The target is the CRISPR-associated endoribonuclease Cas2 from Epsilonproteobacteria.

Target sequence: MKLHDYIICYDISDKKRLVKISKLLEKTAARIQYSIYFYPKVAKECIDDLVEKLNKLINQEEDDIRIYKIDIKNSIHLKSGIDLQNPFVI

Starting minibinder: QNVYNMPDKDRISLMQDVLNSYIKRGLEGSEDYKLFLSIFEEYLKASSKEKKAFFISFMRLLLEVQQ

Computed backbone of the complex, before any changes:
């Protein structure tokens, strides 16, 4: 079985469609920026299934979803500061 | 809804249990073990935001092989 790494970028103009799409992506991937999900180590069947589900949710004339296969090892991540997993609340 | 939000130590324990099961059966040479190990190694190196994605991928593979 061959696994690939993806990022999923979207621009969805309708708030109701945006909520449905983000809920779908949150079940299977992780949000790394406002409109970008990280979807690593994915078999072909999984990405094909996700594409089918996304096609049913988008408006073909208004929405833009792009899925890019990436090479994590050769990618650059510039960190700007503190990783706050558990912020204090008072 | 999101069973994958468990603490980091619990995720590591679960993934190690899976890897150890393969080791106890002498299956370190199997394709499945190599895939699980690869995902686990990426998980350990990943940032907080990315760790969840690798854990989801590990669990997806586990469900697929248990089929």

All structures and binding outcomes here are computed predictions, with no measurements behind them.

Is the binder variant F54→Y/R60→E predicted to be an improvement or a regression over the starting design? A regression. Originally, F54 rests against target F38, P40, K41 and I72, while R60 hydrogen-bonds to target T28 and lies against Y39 and C46. The variant cannot be placed reliably on Cas2. Glutamate cannot donate arginine's hydrogen bonds, which may matter, but the two substitutions cannot be separated here.

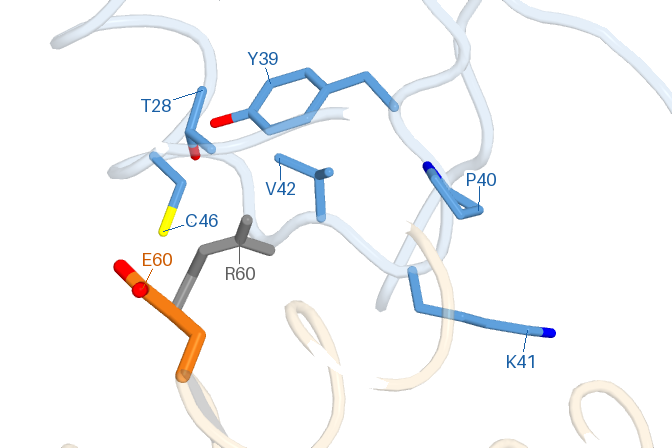
R60→E laid onto the earlier pose near target T28, Y39 and C46, with the old side chain gray, the new one orange and target residues blue. These views use one predicted model apiece and draw its polar contacts as dashes; the text counts only contacts that most of the models share.

Would S38→D/K52→R make predicted binding worse or better? Better. On helix 2, S38 only grazes target K41, whereas aspartate forms a salt bridge with it. On helix 3, R52 keeps lysine's salt bridge to target E26, adds hydrogen bonds to the E26 and A29 backbone, and touches A30. Either the new charge pair or arginine's broader hydrogen-bonding head could explain the gain. This variant becomes the current lead.

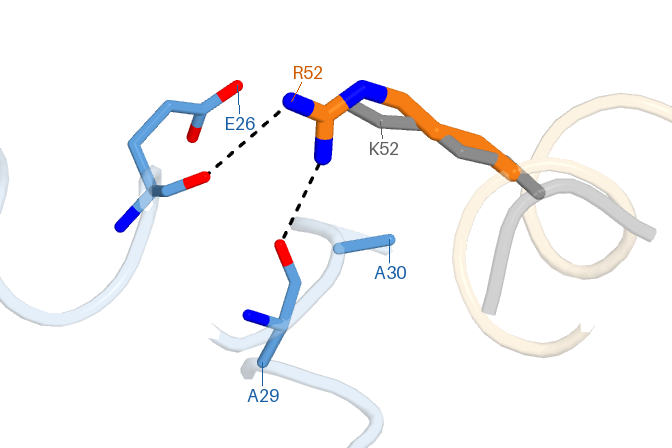
K52→R beside target E26, A29 and A30.

Is I39→L/A53→V/R60→Y predicted to give the better binder? No, a far worse one, with no dependable bound structure. In the current lead, I39 touches target K41, A53 sits against target F38 and P40, and R60 bonds to the backbone of target T28. Valine may crowd alanine's small space, and a rigid tyrosine may fit poorly where arginine can bend.

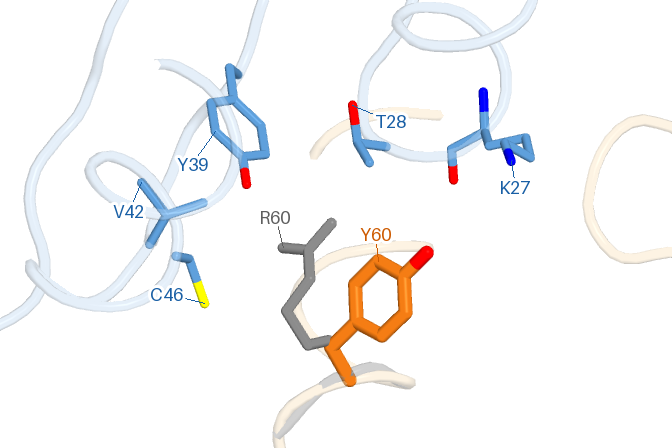
R60→Y laid onto the earlier pose near target T28, Y39 and C46.

If the binder carried L35→K/S57→L, would its modelled binding get stronger? No, it would weaken sharply. L35 lies against target M1 and L3, and S57 hydrogen-bonds to the backbone of target P40. The variant has no trustworthy placement, but lysine would bring positive charge to a greasy patch at the target's amino terminus, and leucine would replace a small hydroxyl with nonpolar bulk.

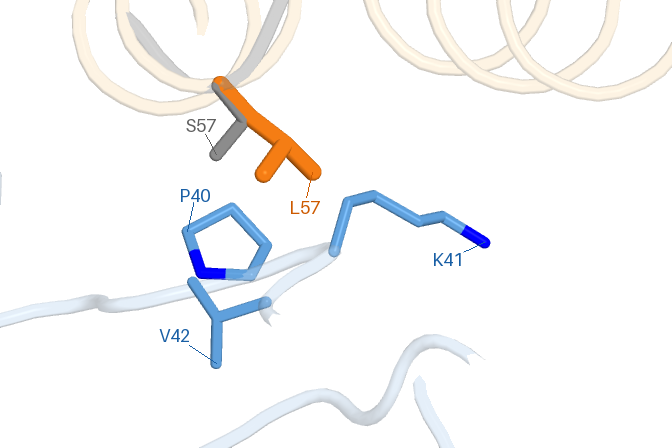
S57→L laid onto the earlier pose beside target P40, K41 and V42.

With S47→A/F54→V/R60→S, does predicted binding go down? Yes, it drops steeply, and no clear binding mode emerges. The binder's loop residue S47 only brushes target H77 and K79, so the other changes seem likelier causes. Valine would cover less of the target's F38 and P40 surface than a ring, and serine is probably too short to reach target T28.

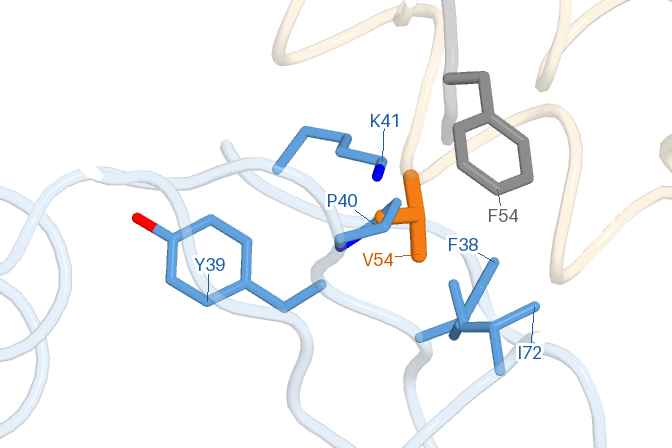
F54→V laid onto the earlier pose among target F38, P40, K41 and I72.

Is L35→K/I39→V/R52→Q a predicted improvement or regression over the current lead? A large regression, leaving the bound arrangement uncertain. Neutral glutamine cannot keep R52's salt bridge to target E26, valine shortens the side chain that meets target K41, and lysine again replaces the leucine beside target M1 and L3. Any of these could contribute.

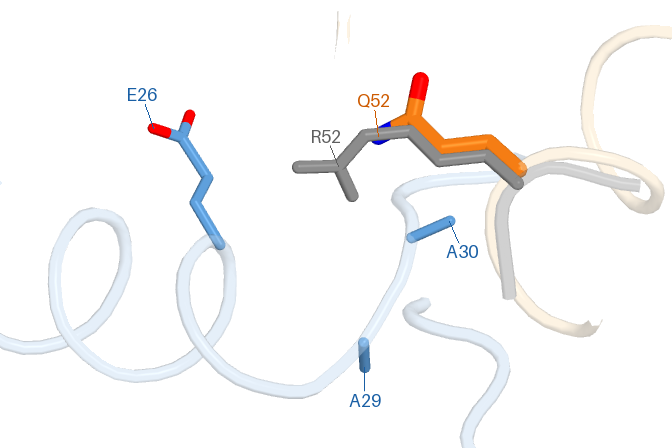
R52→Q near target E26, A29 and A30.

Would E42→Q/R52→K/F54→L be expected to make binding worse or better? Much worse, with no reliable complex. Binder E42 has only marginal contact with target K41 and I72. Lysine at 52 lacked arginine's backbone bonds in the starting design, yet that design still docked. Losing the ring against target F38 and P40 is therefore a plausible further cost, though this round does not isolate it.

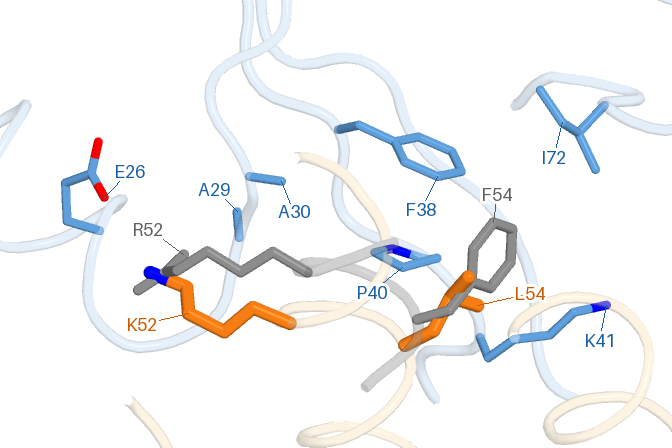
R52→K/F54→L with target E26, A29, F38 and P40.

Is the F54→Y/R60→Q/E64→L variant predicted to be the better binder? Yes, and it becomes the current lead. Y54 keeps an aromatic ring against target F38, P40 and K41, though it loses I72. Q60 exchanges the bond to the target's T28 backbone for one to Y39, and rests against Y39 and C46. Where E64 skimmed target M1 and C46, L64 settles against M1 and E45, perhaps helped by removing a negative charge near that glutamate.

Elsewhere, binder Y4 gains contact with target K27 and binder I39 with target L3, while binder A53 leaves target F38. The credit cannot be divided, but tyrosine's presence here suggests that R60→E was the liability in the first round.

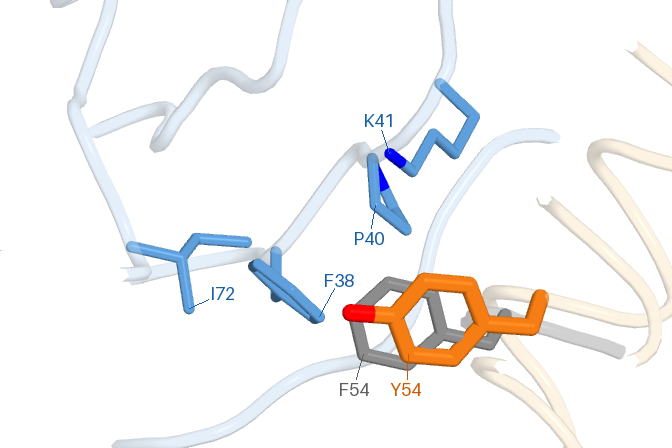
F54→Y among target F38, P40, K41 and I72.

If the binder carried R52→K/A53→K/S57→K, would computed binding strengthen? No, it would weaken greatly, and the model finds no convincing fit. A53 and S57 both sit close against target P40, where long lysines probably lack room and could be repelled by target K41. The backbone hydrogen bonds made by binder R52 and S57 are also at risk.

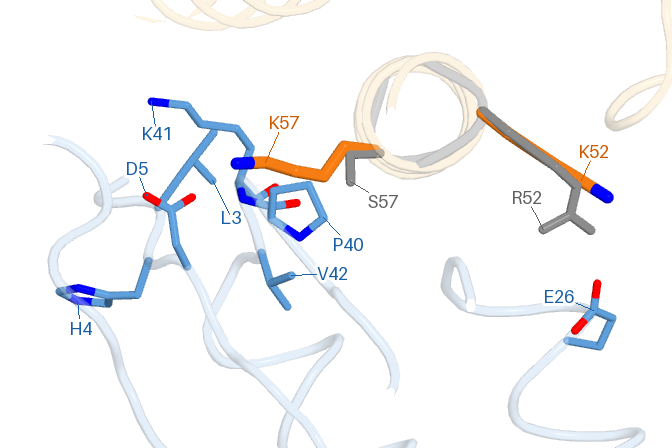
R52→K/S57→K laid onto the earlier pose near target E26, P40 and K41.

Does introducing D38→L/E50→K/S57→G lower predicted binding? Yes, by a wide margin, with no settled placement. Leucine cannot form D38's salt bridge to target K41, and lysine reverses the charge beside target F38. Glycine removes the hydroxyl available to the target's P40 backbone and may also loosen helix 3.

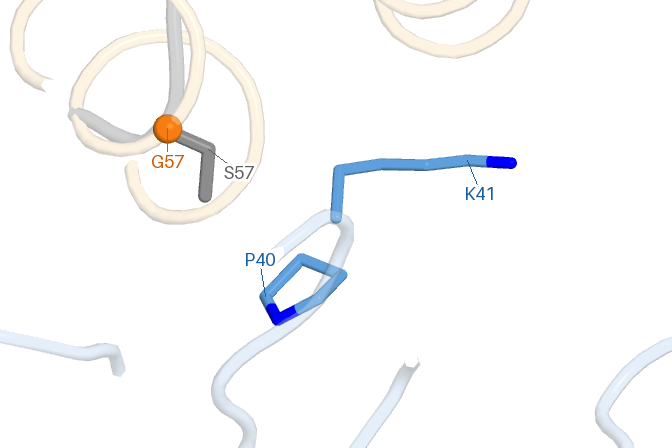
S57→G laid onto the earlier pose beside target P40 and K41.

In predicted binding, is L35→D an improvement or a regression? An improvement, and it is carried forward. Leucine makes nonpolar contact with target M1 and L3; aspartate stays against L3 and hydrogen-bonds to the M1 backbone. A negative charge may suit the target's amino terminus, which would also fit the poor results of both variants with lysine here. Binder A53 gains contact with target A29, while binder I39 loses target L3 and binder R52 loses its bond to target A29.

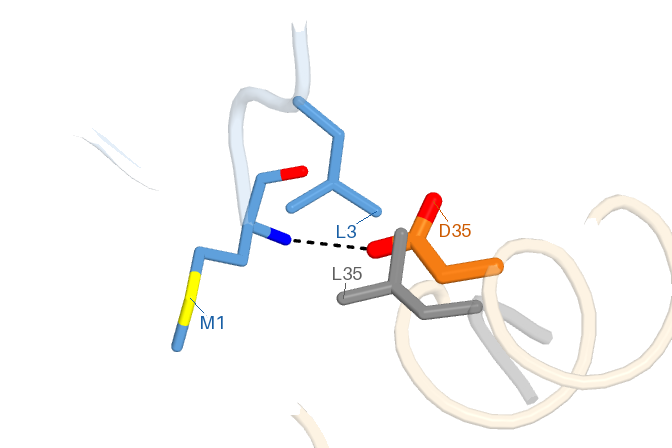
L35→D beside target M1 and L3.

Would Q60→R make modelled binding worse or better? Worse, so glutamine stays. Arginine regains the bond to the target's T28 backbone and lies against Y39 and C46, but gives up glutamine's hydrogen bond to Y39. Binder R52 recovers its bond to target A29, yet binder A53 and S57 lose their packing against target A29 and K41 respectively. The shorter, neutral glutamine may let the helix seat better.

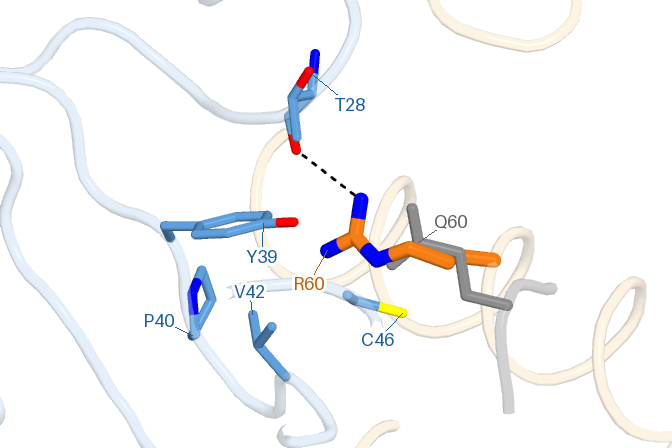
Q60→R near target T28, Y39 and C46.

Is D38→L/Y54→E/S57→D predicted to bind better than the current lead? No, far worse, and its position on the target is unresolved. The substitutions remove the aspartate paired with target K41 and the ring covering target F38 and P40. They would also put carboxylates against that nonpolar surface and the P40 backbone carbonyl, where burying charge is probably costly.

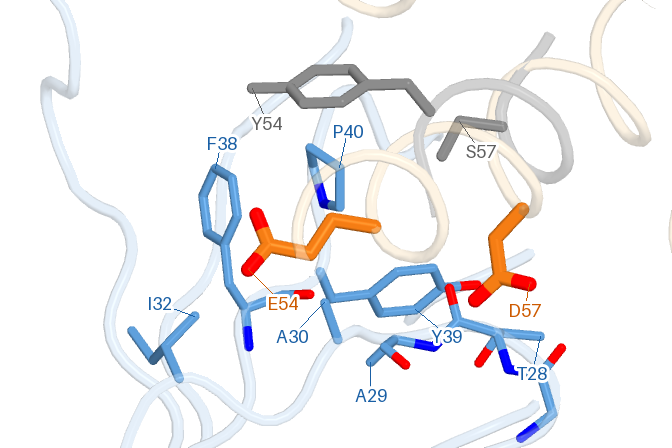
Y54→E/S57→D laid onto the earlier pose near target F38, Y39 and P40.

If the binder carried Y4→D/E50→V/A in place of L61, that is Y4→D/E50→V/L61→A, would binding be expected to strengthen? Yes, and this becomes the current lead. E50 only skirts target A30, I32 and F38, whereas valine packs against F38, a natural partner for a nonpolar side chain. A61 keeps leucine's contact with target M1. Y4 was by now just grazing target K27, and D4 makes no lasting contact. Valine offers the most visible explanation, but it is not tested alone.

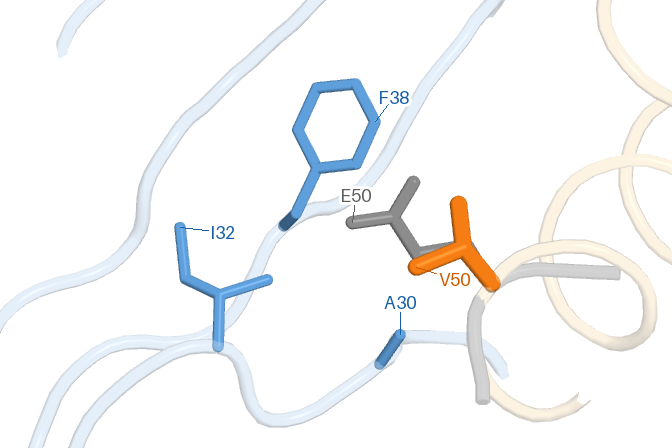
E50→V beside target A30, I32 and F38.

With Q60→R/A61→L, does predicted binding go down? Yes, it drops. R60 still touches target C46 but lacks the hydrogen bond to Y39, and binder L64 loses target E45. Leucine at 61 meets target M1 just as alanine does, so its bulk brings no new partner. The result agrees with the earlier preference for glutamine at 60.

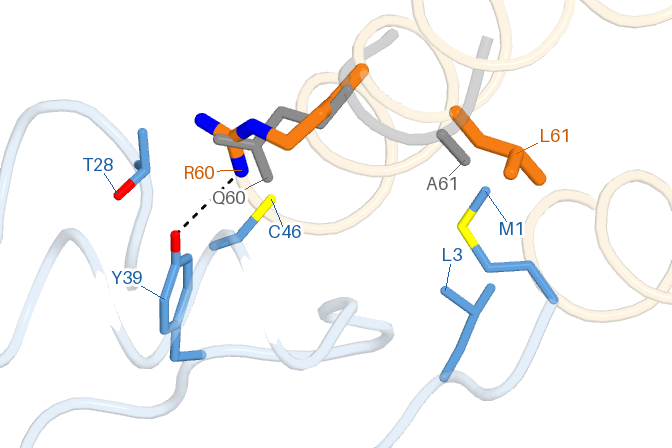
Q60→R/A61→L near target M1, Y39 and C46.

Is D35→L/Y54→F/Q60→R a predicted improvement or regression? A large regression. L35 touches target M1 and L3 without aspartate's backbone bond, while F54 meets the same target residues as tyrosine. R60 does bond to target Y39 this time, but leaves C46, so that bond alone seems insufficient. Binder A61 and L64 lose target M1 and E45 respectively, although binder I39 regains target L3. Leucine at 35 and arginine at 60 each fared worse in single comparisons, and their costs may add up.

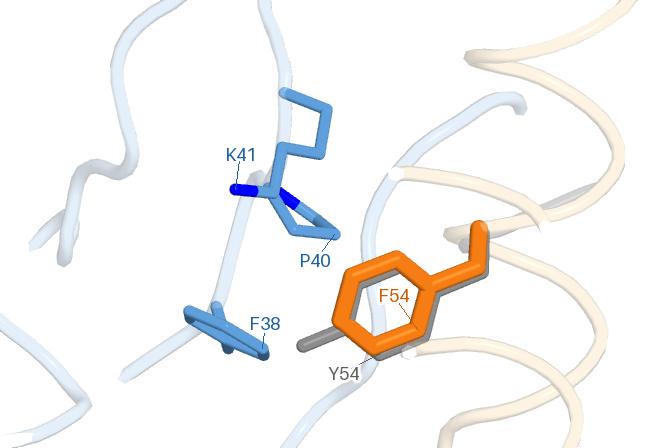
Y54→F against target F38, P40 and K41.

The best design overall carries Y4→D/L35→D/S38→D/E50→V/K52→R/F54→Y/R60→Q/L61→A/E64→L. It has a confidently modelled interface and is predicted to bind far better than the start.

Its sequence: QNVDNMPDKDRISLMQDVLNSYIKRGLEGSEDYKDFLDIFEEYLKASSKVKRAYFISFMQALLLVQQ

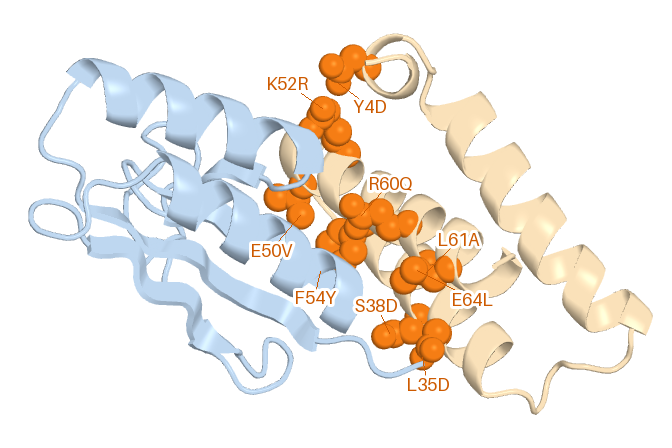
The final complex, with the target pale blue, the binder pale orange and side chains that differ from the start as orange spheres.

Against this Cas2, the predictions favor a helix laid across target F38, P40 and K41, with an aromatic ring at binder position 54, a small residue at 53 and serine at 57 to bond with the P40 backbone. Around this core they favor arginine at 52 for target E26 and glutamine at 60 for target Y39 and C46. Nonpolar residues at 50, 61 and 64 meet target F38, M1 and E45 respectively. On helix 2, aspartates at 35 and 38 suit the target's M1 backbone and K41.

Only the preferences at binder positions 35 and 60 rest on single substitutions; the others are inferred from combined changes. With that caution, the predictions argue against lysine at 35, added bulk at 53, a nonaromatic residue at 54, replacing serine at 57, and returning to arginine at 60.